The starting design is a 117-residue nanobody modelled against bacterial thioredoxin, a small redox protein.

Target sequence: MVLKFTDANFEDEVINSDMPVLVDFWAEWCGPCRMIAPIIERLAIDYLGQVKVGKLNVDENRETAIALGIMSIPTVMIFKDGKVLDTIIGYQPENVFREKIEKALKK

Starting nanobody: QVQLQESGGGLVQAGGSLRLSCAASGSGSIIMSAGWYRQAPGKQRELVAVITLKGTRYADSVKGRFTISRDNAKNTVYLQMDSLRPEDTAVYYCNALVDHPIAAYYWGQGTQVTVSS

Structure prediction before any mutation:
């Protein structure tokens, strides 16, 4: 399932995670954000137990987005060991996300 | 090219009022959400107020004294600051999430607010 990340839980759920975390930064009014939502849902299923997958609404959670330097949405970041490993900006096809996840898993 | 222009800052005595404005330029640009932030000398920038499609939020230190609002026709966000105190002295920055045609964050240049005793 796609987790809900917030300003309140980001450190515990993302930074302190013992596995890689994929975070989808989005807003309800963002058309391209809705275009990648099915991709994010599929990744959450396919990588269950290997990668934590969630999304953060940037209208509701501006402090995290600003602190991370999010310049535009959609943006997807992959975290490993509390650090940003990769960033995907804008709409991209599903294989781009999978390639970066596989890199984070180092396989 | 989208730009945010803040205005309305200045020097005011304690207990006074100011209204800050943050206007987005650029044909077709639309402010979707915005926040006012402030930074006093030697301090980190802090959130003051936020306006989104779902409503408004305020820092505890300004609740009841400051009001954030928007005028969609003017593509402008306002911060009405009443009952000003010397500790409100800071540079105030507007941050807006603007849809044009890529949704992106923009920061204004900042406007100084100085509240004297």
């Amino acid at each position: 399932m796609v987790l809900k990340f917030t300003d309140a839980n980001f450190e515990d759920e993302v930074i302190n995670s013992d596995m890689p975390v994929l975070v989808d930064f989005w807003a309800e009014w963002c058309g391209p954000c809705r275009m990648i939502a099915p991709i994010i849902e599929r990744l959450a299923i396919d990588y269950l137990g290997q990668v934590k997958v969630g999304k953060l609404n940037v209208d509701e959670n501006r402090e995290t987005a600003i602190a991370l330097g999010i310049m535009s949405i959609p943006t997807v970041m992959i975290f490993k060991d509390g650090k940003v490993l990769d960033t995907i900006i804008g709409y991209q096809p599903e294989n781009v996300f999978r390639e970066k996840i596989e890199k984070a898993l180092k396989k | 090219q989208v730009q945010l222009q803040e205005s309305g800052g200045g020097l005011v005595q304690a207990g006074g009022s100011l209204r800050l404005s943050c206007a987005a330029s650029g044909s077709g640009s639309i402010i979707m959400s915005a926040g006012w932030y402030r930074q006093a000398p030697g301090k980190q920038r802090e959130l003051v107020a936020v306006i989104t499609l779902k409503g408004t939020r305020y820092a505890d230190s300004v609740k009841g004294r400051f009001t954030i609002s928007r005028d969609n026709a003017k593509n402008t966000v306002y911060l009405q600051m009443d009952s000003l105190r010397p500790e409100d002295t800071a540079v105030y920055y507007c941050n807006a999430l603007v849809d044009h045609p890529i949704a992106a964050y923009y920061w204004g240049q900042g406007t100084q607010v100085t509240v004297s005793s």

Numbering runs sequentially along each chain, not by an antibody scheme. Every structure and binding outcome here is a prediction, with no measured affinity behind it.

The nanobody's M32, L53, L97, D99 and A103 gather around the target's W29. In CDR3, A103 and Y105 form backbone hydrogen bonds with the target loop at I73 and M71. On the polar side, the nanobody's S33 hydrogen-bonds to target D59 and R62, its N95 to R62, and its K54 forms salt bridges with E28 and E60. Framework residues Y37 and W107 rest on the target helix at I66. Each mutant is compared with the working design, the best so far, which begins as this sequence. All edits are to the nanobody.

The first mutant is I102→G + A103→G, in CDR3. I102 only grazes target S72, while A103 lies against W29 and I73. The modelled interaction gets stronger. G103 keeps the backbone bond to I73, and G102 brushes target W29, C30, P32 and I73, though the nanobody's A104 leaves S72. Glycine's small size and backbone freedom may let the loop settle closer. Both edits enter the working design.

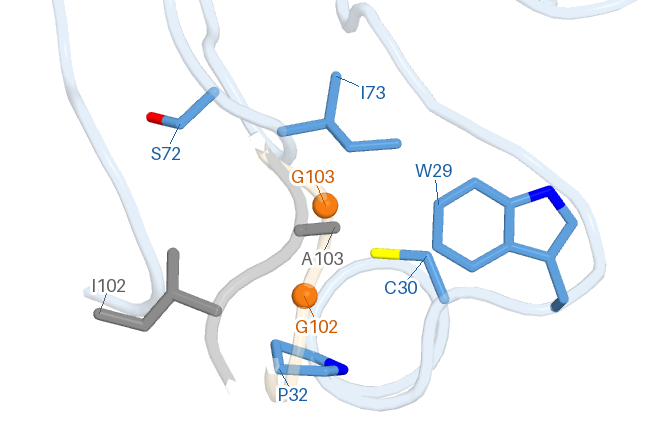
I102→G + A103→G near target W29, C30, P32, S72 and I73, with old side chains gray, new ones orange and target residues blue. Here and below, any dashes link polar atoms that lie close in one sampled model; the text goes by what most predictions agree on, which may be fewer bonds.

G35→L adds a side chain in CDR1, where glycine has only faint contact with target R62. This is predicted to diminish binding. The leucine packs against R62, but the nanobody's N95 loses its backbone hydrogen bond to that arginine. The added bulk probably disturbs R62's polar contacts, and G35 stays.

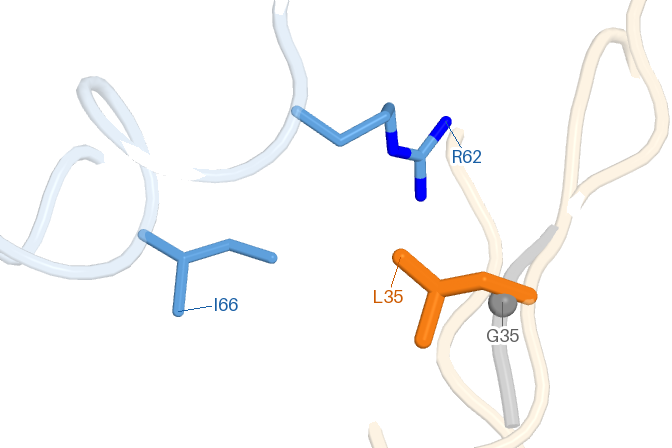
G35→L beside target R62 and I66.

L97→W enlarges a CDR3 residue that leans on target W29. The modelled interaction gets weaker. Tryptophan reaches W29, V58 and the target stretch from I70 to I73, yet N95 loses its backbone bond to R62, and the nanobody's Y105 trades target I70 for I66. The ring seems to win its contacts by displacing its neighbors, so the leucine remains.

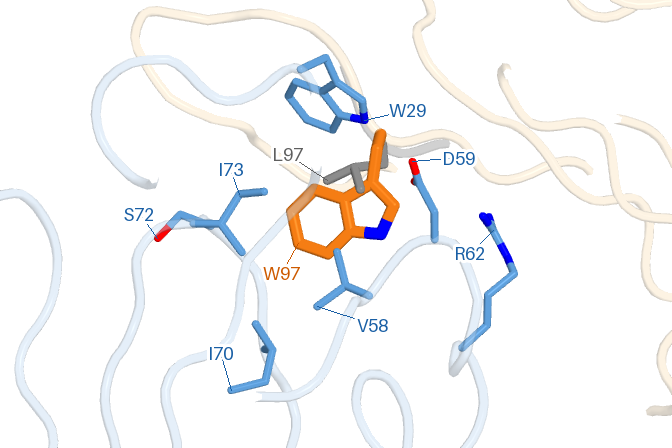
L97→W among target W29, V58, D59, R62, I70, S72 and I73.

S33→T + L53→A alters a CDR1 serine bonded to target D59 and R62, and a CDR2 leucine touching W29. Predicted binding is about the same. T33 keeps the R62 bond but only packs on D59, and A53 has no steady contact. The nanobody's K54 loses its bridge to E28, while its Y37 gains bonds to R62 and E63. Gains and losses may cancel, and neither edit is kept.

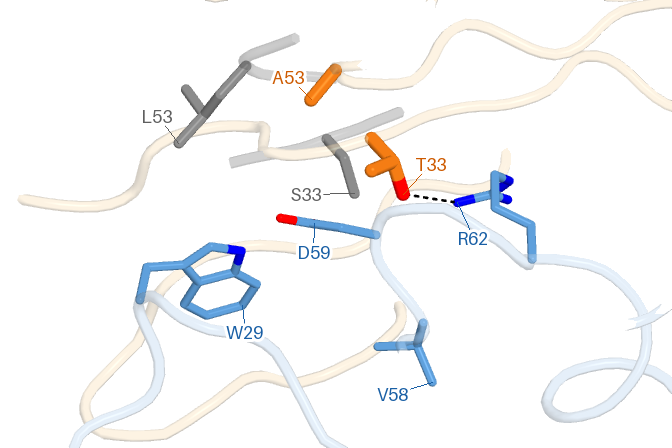
S33→T + L53→A with target W29, V58, D59 and R62.

In M32→K + G102→V, the CDR1 methionine lies against target W29, and the glycine skims the area around C30 and P32. The pair is predicted to diminish binding sharply and is dropped. K32 still touches W29, but V102 has no steady target contact. Either a charge beside the tryptophan or a branched residue in the loop could be responsible.

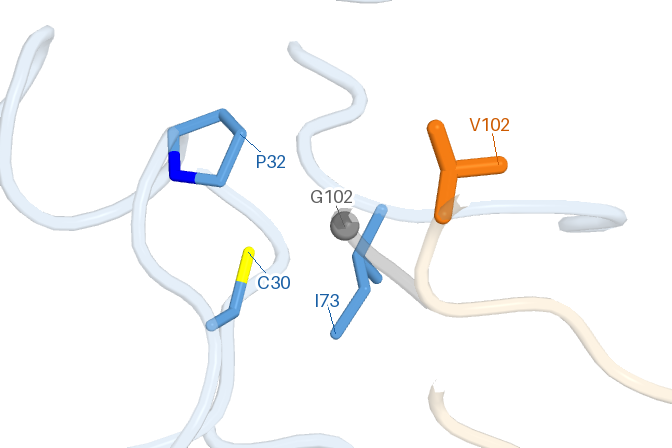
G102→V near target C30, P32 and I73.

G103→P replaces the glycine whose backbone bonds to target I73. The modelled interaction gets much weaker, and no reliable binding pose emerges. Proline restricts the backbone and lacks an amide hydrogen, either of which could spoil the pairing with I73. The working design is unchanged.

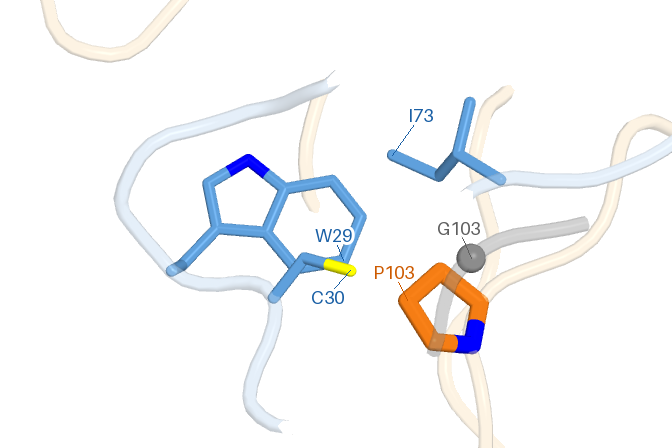
G103→P laid onto the working design's pose, with target W29, C30 and I73.

L97→G + Y105→W changes a leucine touching target W29 and a tyrosine lying on I70 and M71. Predicted binding holds roughly level. G97 hardly reaches W29, while W105 keeps the M71 backbone bond and spreads over W29, V58, R62, M71 and I73. The larger ring may fill the space the leucine leaves, but the nanobody's S33 and N95 each lose a bond to R62. The pair is not adopted.

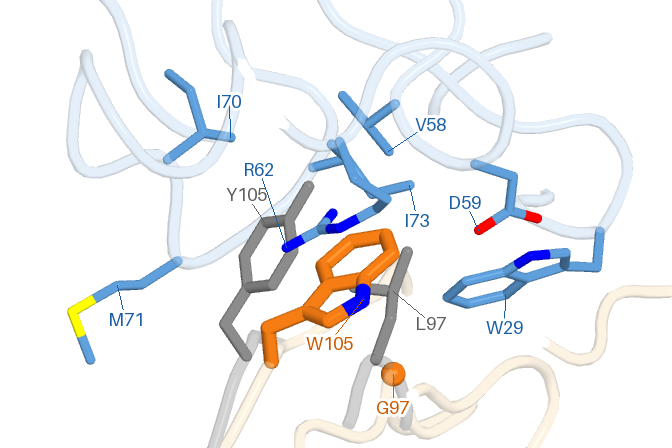
L97→G + Y105→W among target W29, V58, D59, R62, I70, M71 and I73.

M32→R + G103→A edits the methionine on target W29 and the glycine paired with I73. Modelled binding falls steeply, and the mutant is set aside. It cannot be placed on the target with confidence, so there are no contacts to show how the two edits share the loss.

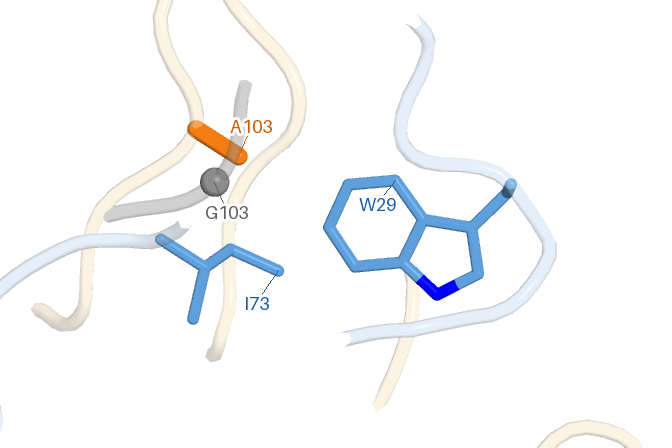
G103→A beside target W29 and I73.

D99→Y puts an aromatic ring in CDR3 where aspartate touches target W29. The modelled interaction becomes far weaker, so D99 stays. Tyrosine also packs on W29 but finds no further partner, and the nanobody's K54 loses its salt bridge to E28. That may reflect a shifted pose, though the contacts do not fully explain so large a drop.

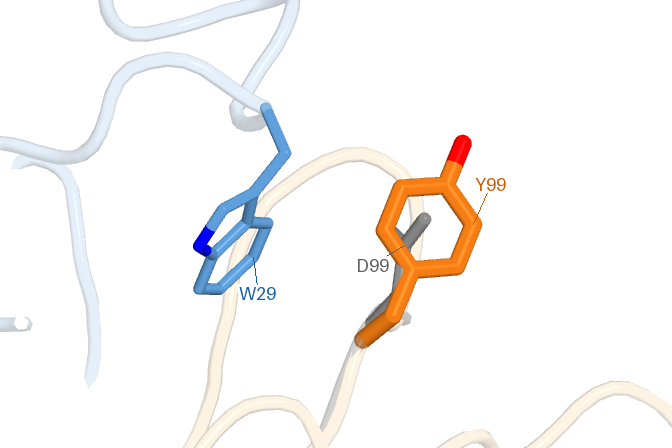
D99→Y next to target W29.

G102→N adds a polar side chain where glycine brushes target W29, C30, P32 and I73. This is predicted to diminish binding greatly and is not kept. N102 retains only light contact with P32 and I73. Like valine, asparagine holds less of this surface than glycine does, suggesting that the loop approaches best without a side chain here.

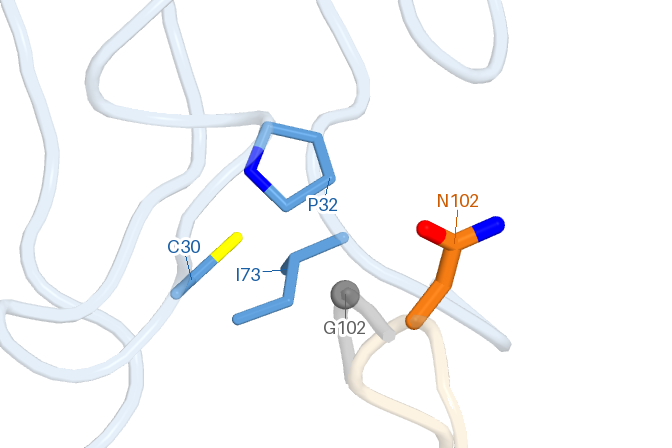
G102→N near target C30, P32 and I73.

N95→S + L97→V shortens two CDR3 residues, the asparagine bonded to target R62 and the leucine on W29. The modelled interaction is much weaker, with no dependable pose. Shorter side chains might fail to reach either partner, but their effects cannot be separated. Both original residues stay.

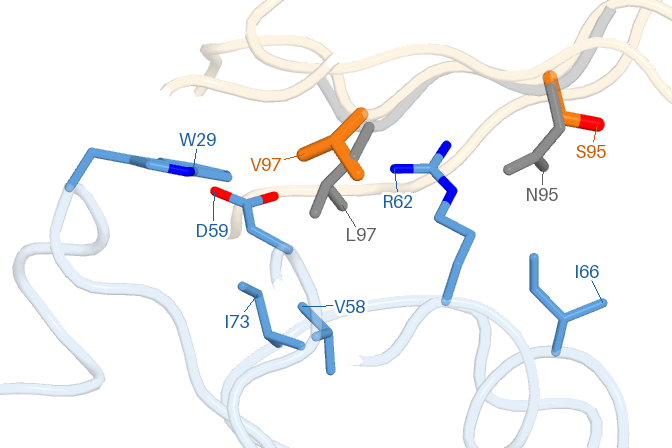
N95→S + L97→V laid onto the working design's pose, with target W29, V58, D59, R62, I66 and I73.

G103→N tests asparagine at the position that pairs with the backbone of target I73. Predicted binding drops heavily, and the model finds no convincing placement. Asparagine has the amide hydrogen that proline lacks, so limited room or a need for glycine's flexibility better explains both results. G103 remains.

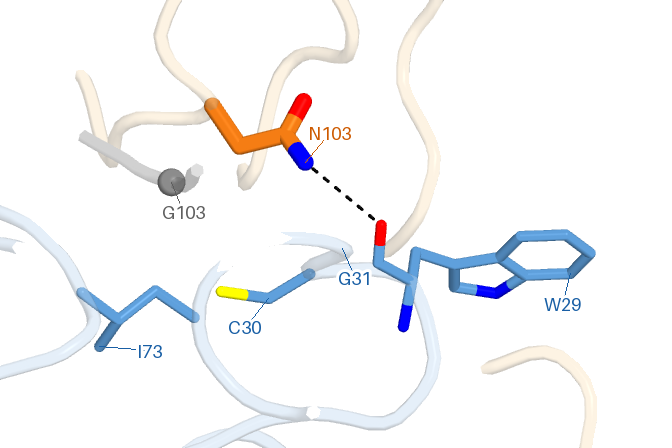
G103→N near target W29, C30, G31 and I73.

G103→A, this time alone, restores the starting residue opposite target I73. The modelled interaction gets much weaker, and the edit is rejected. Alanine keeps the backbone bond and touches W29, and the nanobody's A104 returns to S72, so lost contacts are not the explanation. Even a methyl group may strain the loop. With G102 in place, glycine at 103 matters in its own right.

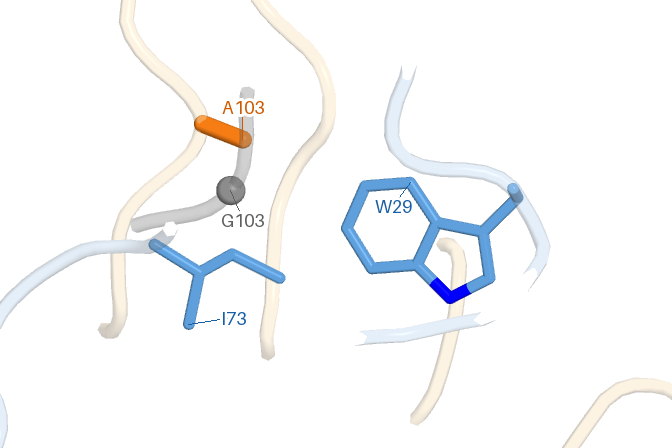
G103→A with target W29 and I73.

M32→Y + G103→V brings bulk to the positions that meet target W29 and I73. The pair is predicted to diminish binding severely, leaves no trustworthy pose, and is discarded. Given the other substitutions at 103, valine could account for this alone, so little can be said about tyrosine at 32.

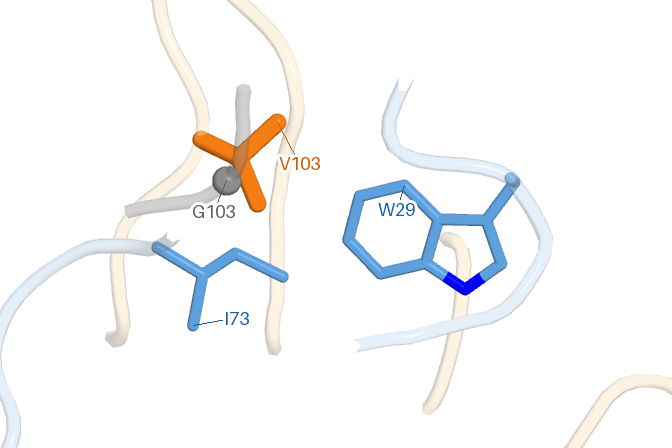
G103→V beside target W29 and I73.

Y105→V removes the ring from the CDR3 residue that covers target I70 and M71 and bonds to the M71 backbone. Modelled binding is far weaker, and the complex has no well-defined pose. Valine is hydrophobic but probably too short to cover this patch. The tyrosine stays.

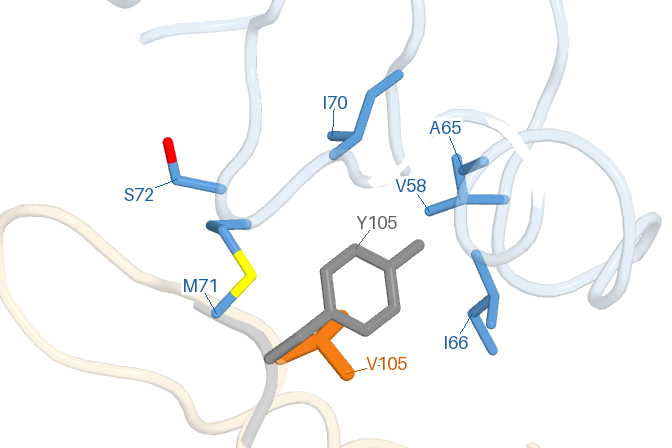
Y105→V laid onto the working design's pose, with target V58, A65, I66, I70, M71 and S72.

Y105→F takes only the hydroxyl from that same ring on target I70 and M71. This is predicted to boost binding. F105 keeps those contacts and the backbone bond while adding target V58 and A65, and the nanobody's Y37 gains a hydrogen bond to E63. A wholly nonpolar ring likely sits more comfortably among these hydrophobic residues. F105 joins the working design.

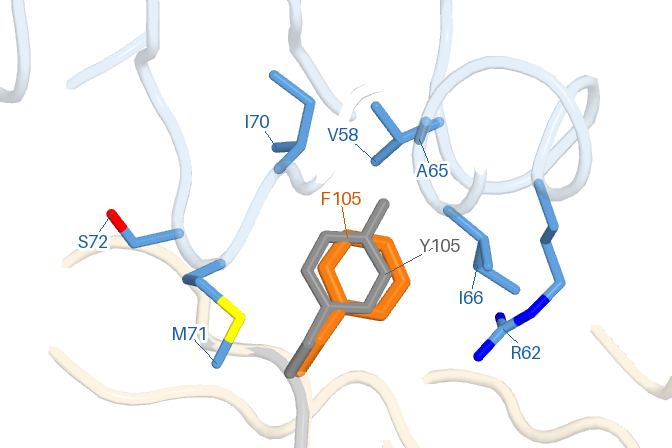
Y105→F among target V58, R62, A65, I66, I70, M71 and S72.

K54→L removes the CDR2 charge that bridges target E28 and E60. The modelled interaction weakens greatly, so K54 is retained. Leucine rests against E60 but cannot form salt bridges, which probably leaves these glutamates without a suitable partner.

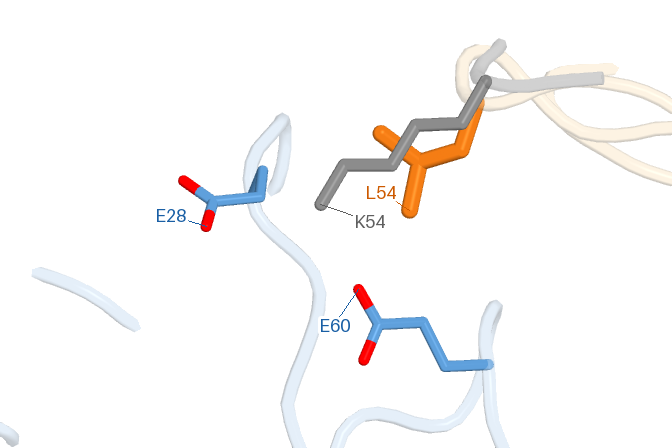
K54→L facing target E28 and E60.

L97→S puts a small polar residue in place of the leucine on target W29. Predicted binding suffers a large loss, and the edit is dropped. Serine still touches W29, but the nanobody's F105 loses target A65 and its Y37 loses the E63 bond. Leucine may support the surrounding packing, a job that the enlarged W105 perhaps took over when 97 was glycine.

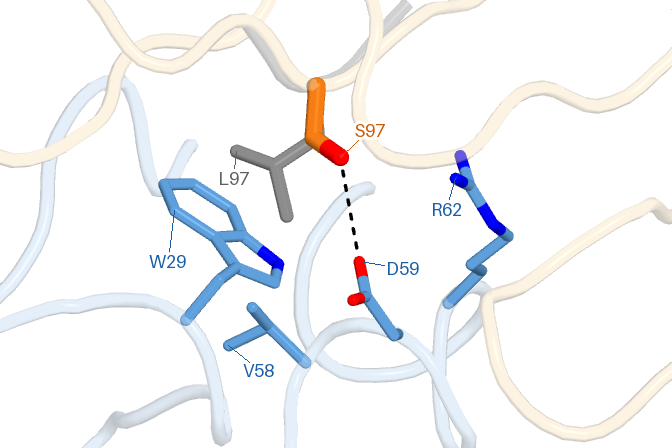
L97→S near target W29, V58, D59 and R62.

The best design overall carries I102→G + A103→G + Y105→F. It is predicted to bind far more strongly than the start, with moderate confidence in the modelled interface.

Final nanobody: QVQLQESGGGLVQAGGSLRLSCAASGSGSIIMSAGWYRQAPGKQRELVAVITLKGTRYADSVKGRFTISRDNAKNTVYLQMDSLRPEDTAVYYCNALVDHPGGAFYWGQGTQVTVSS

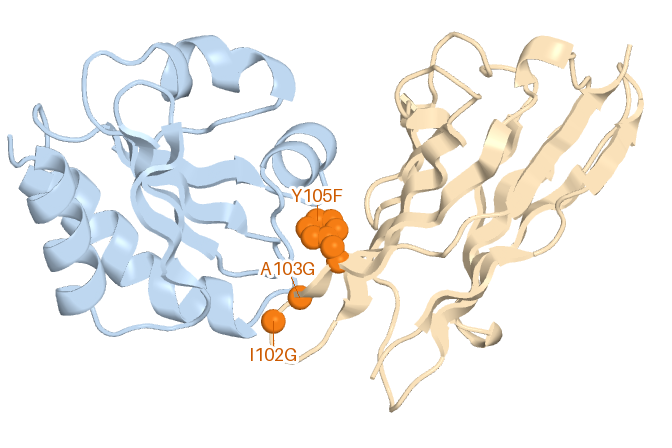
The whole final complex, with the target pale blue, the nanobody pale orange and side chains that differ from the start as orange spheres.

Against this target, the predictions favor a CDR3 that lies close along the loop at M71 and I73, pairing backbone to backbone. They favor glycine at nanobody positions 102 and especially 103, and an aromatic ring at 105, with phenylalanine best suited to the target's V58, A65, I70 and M71. Target W29 is well served by the nanobody's M32, D99 and a medium-sized hydrophobic residue, leucine, at 97.

On the polar side, the predictions favor a positive charge at nanobody position 54 for target E28 and E60, and hydrogen-bonding side chains at 33 and 95 for R62. In the final model, the nanobody's Y37 and R57 also engage target E63, and its Y37 and W107 cover I66. The changes to avoid are side chains at 102 or 103, a small residue at 105, loss of the charge at 54, shrinking 97 on its own, and added bulk at 35, 97 or 99. Extra contacts do not improve predicted binding reliably, particularly when they come at the expense of the bonds to target R62.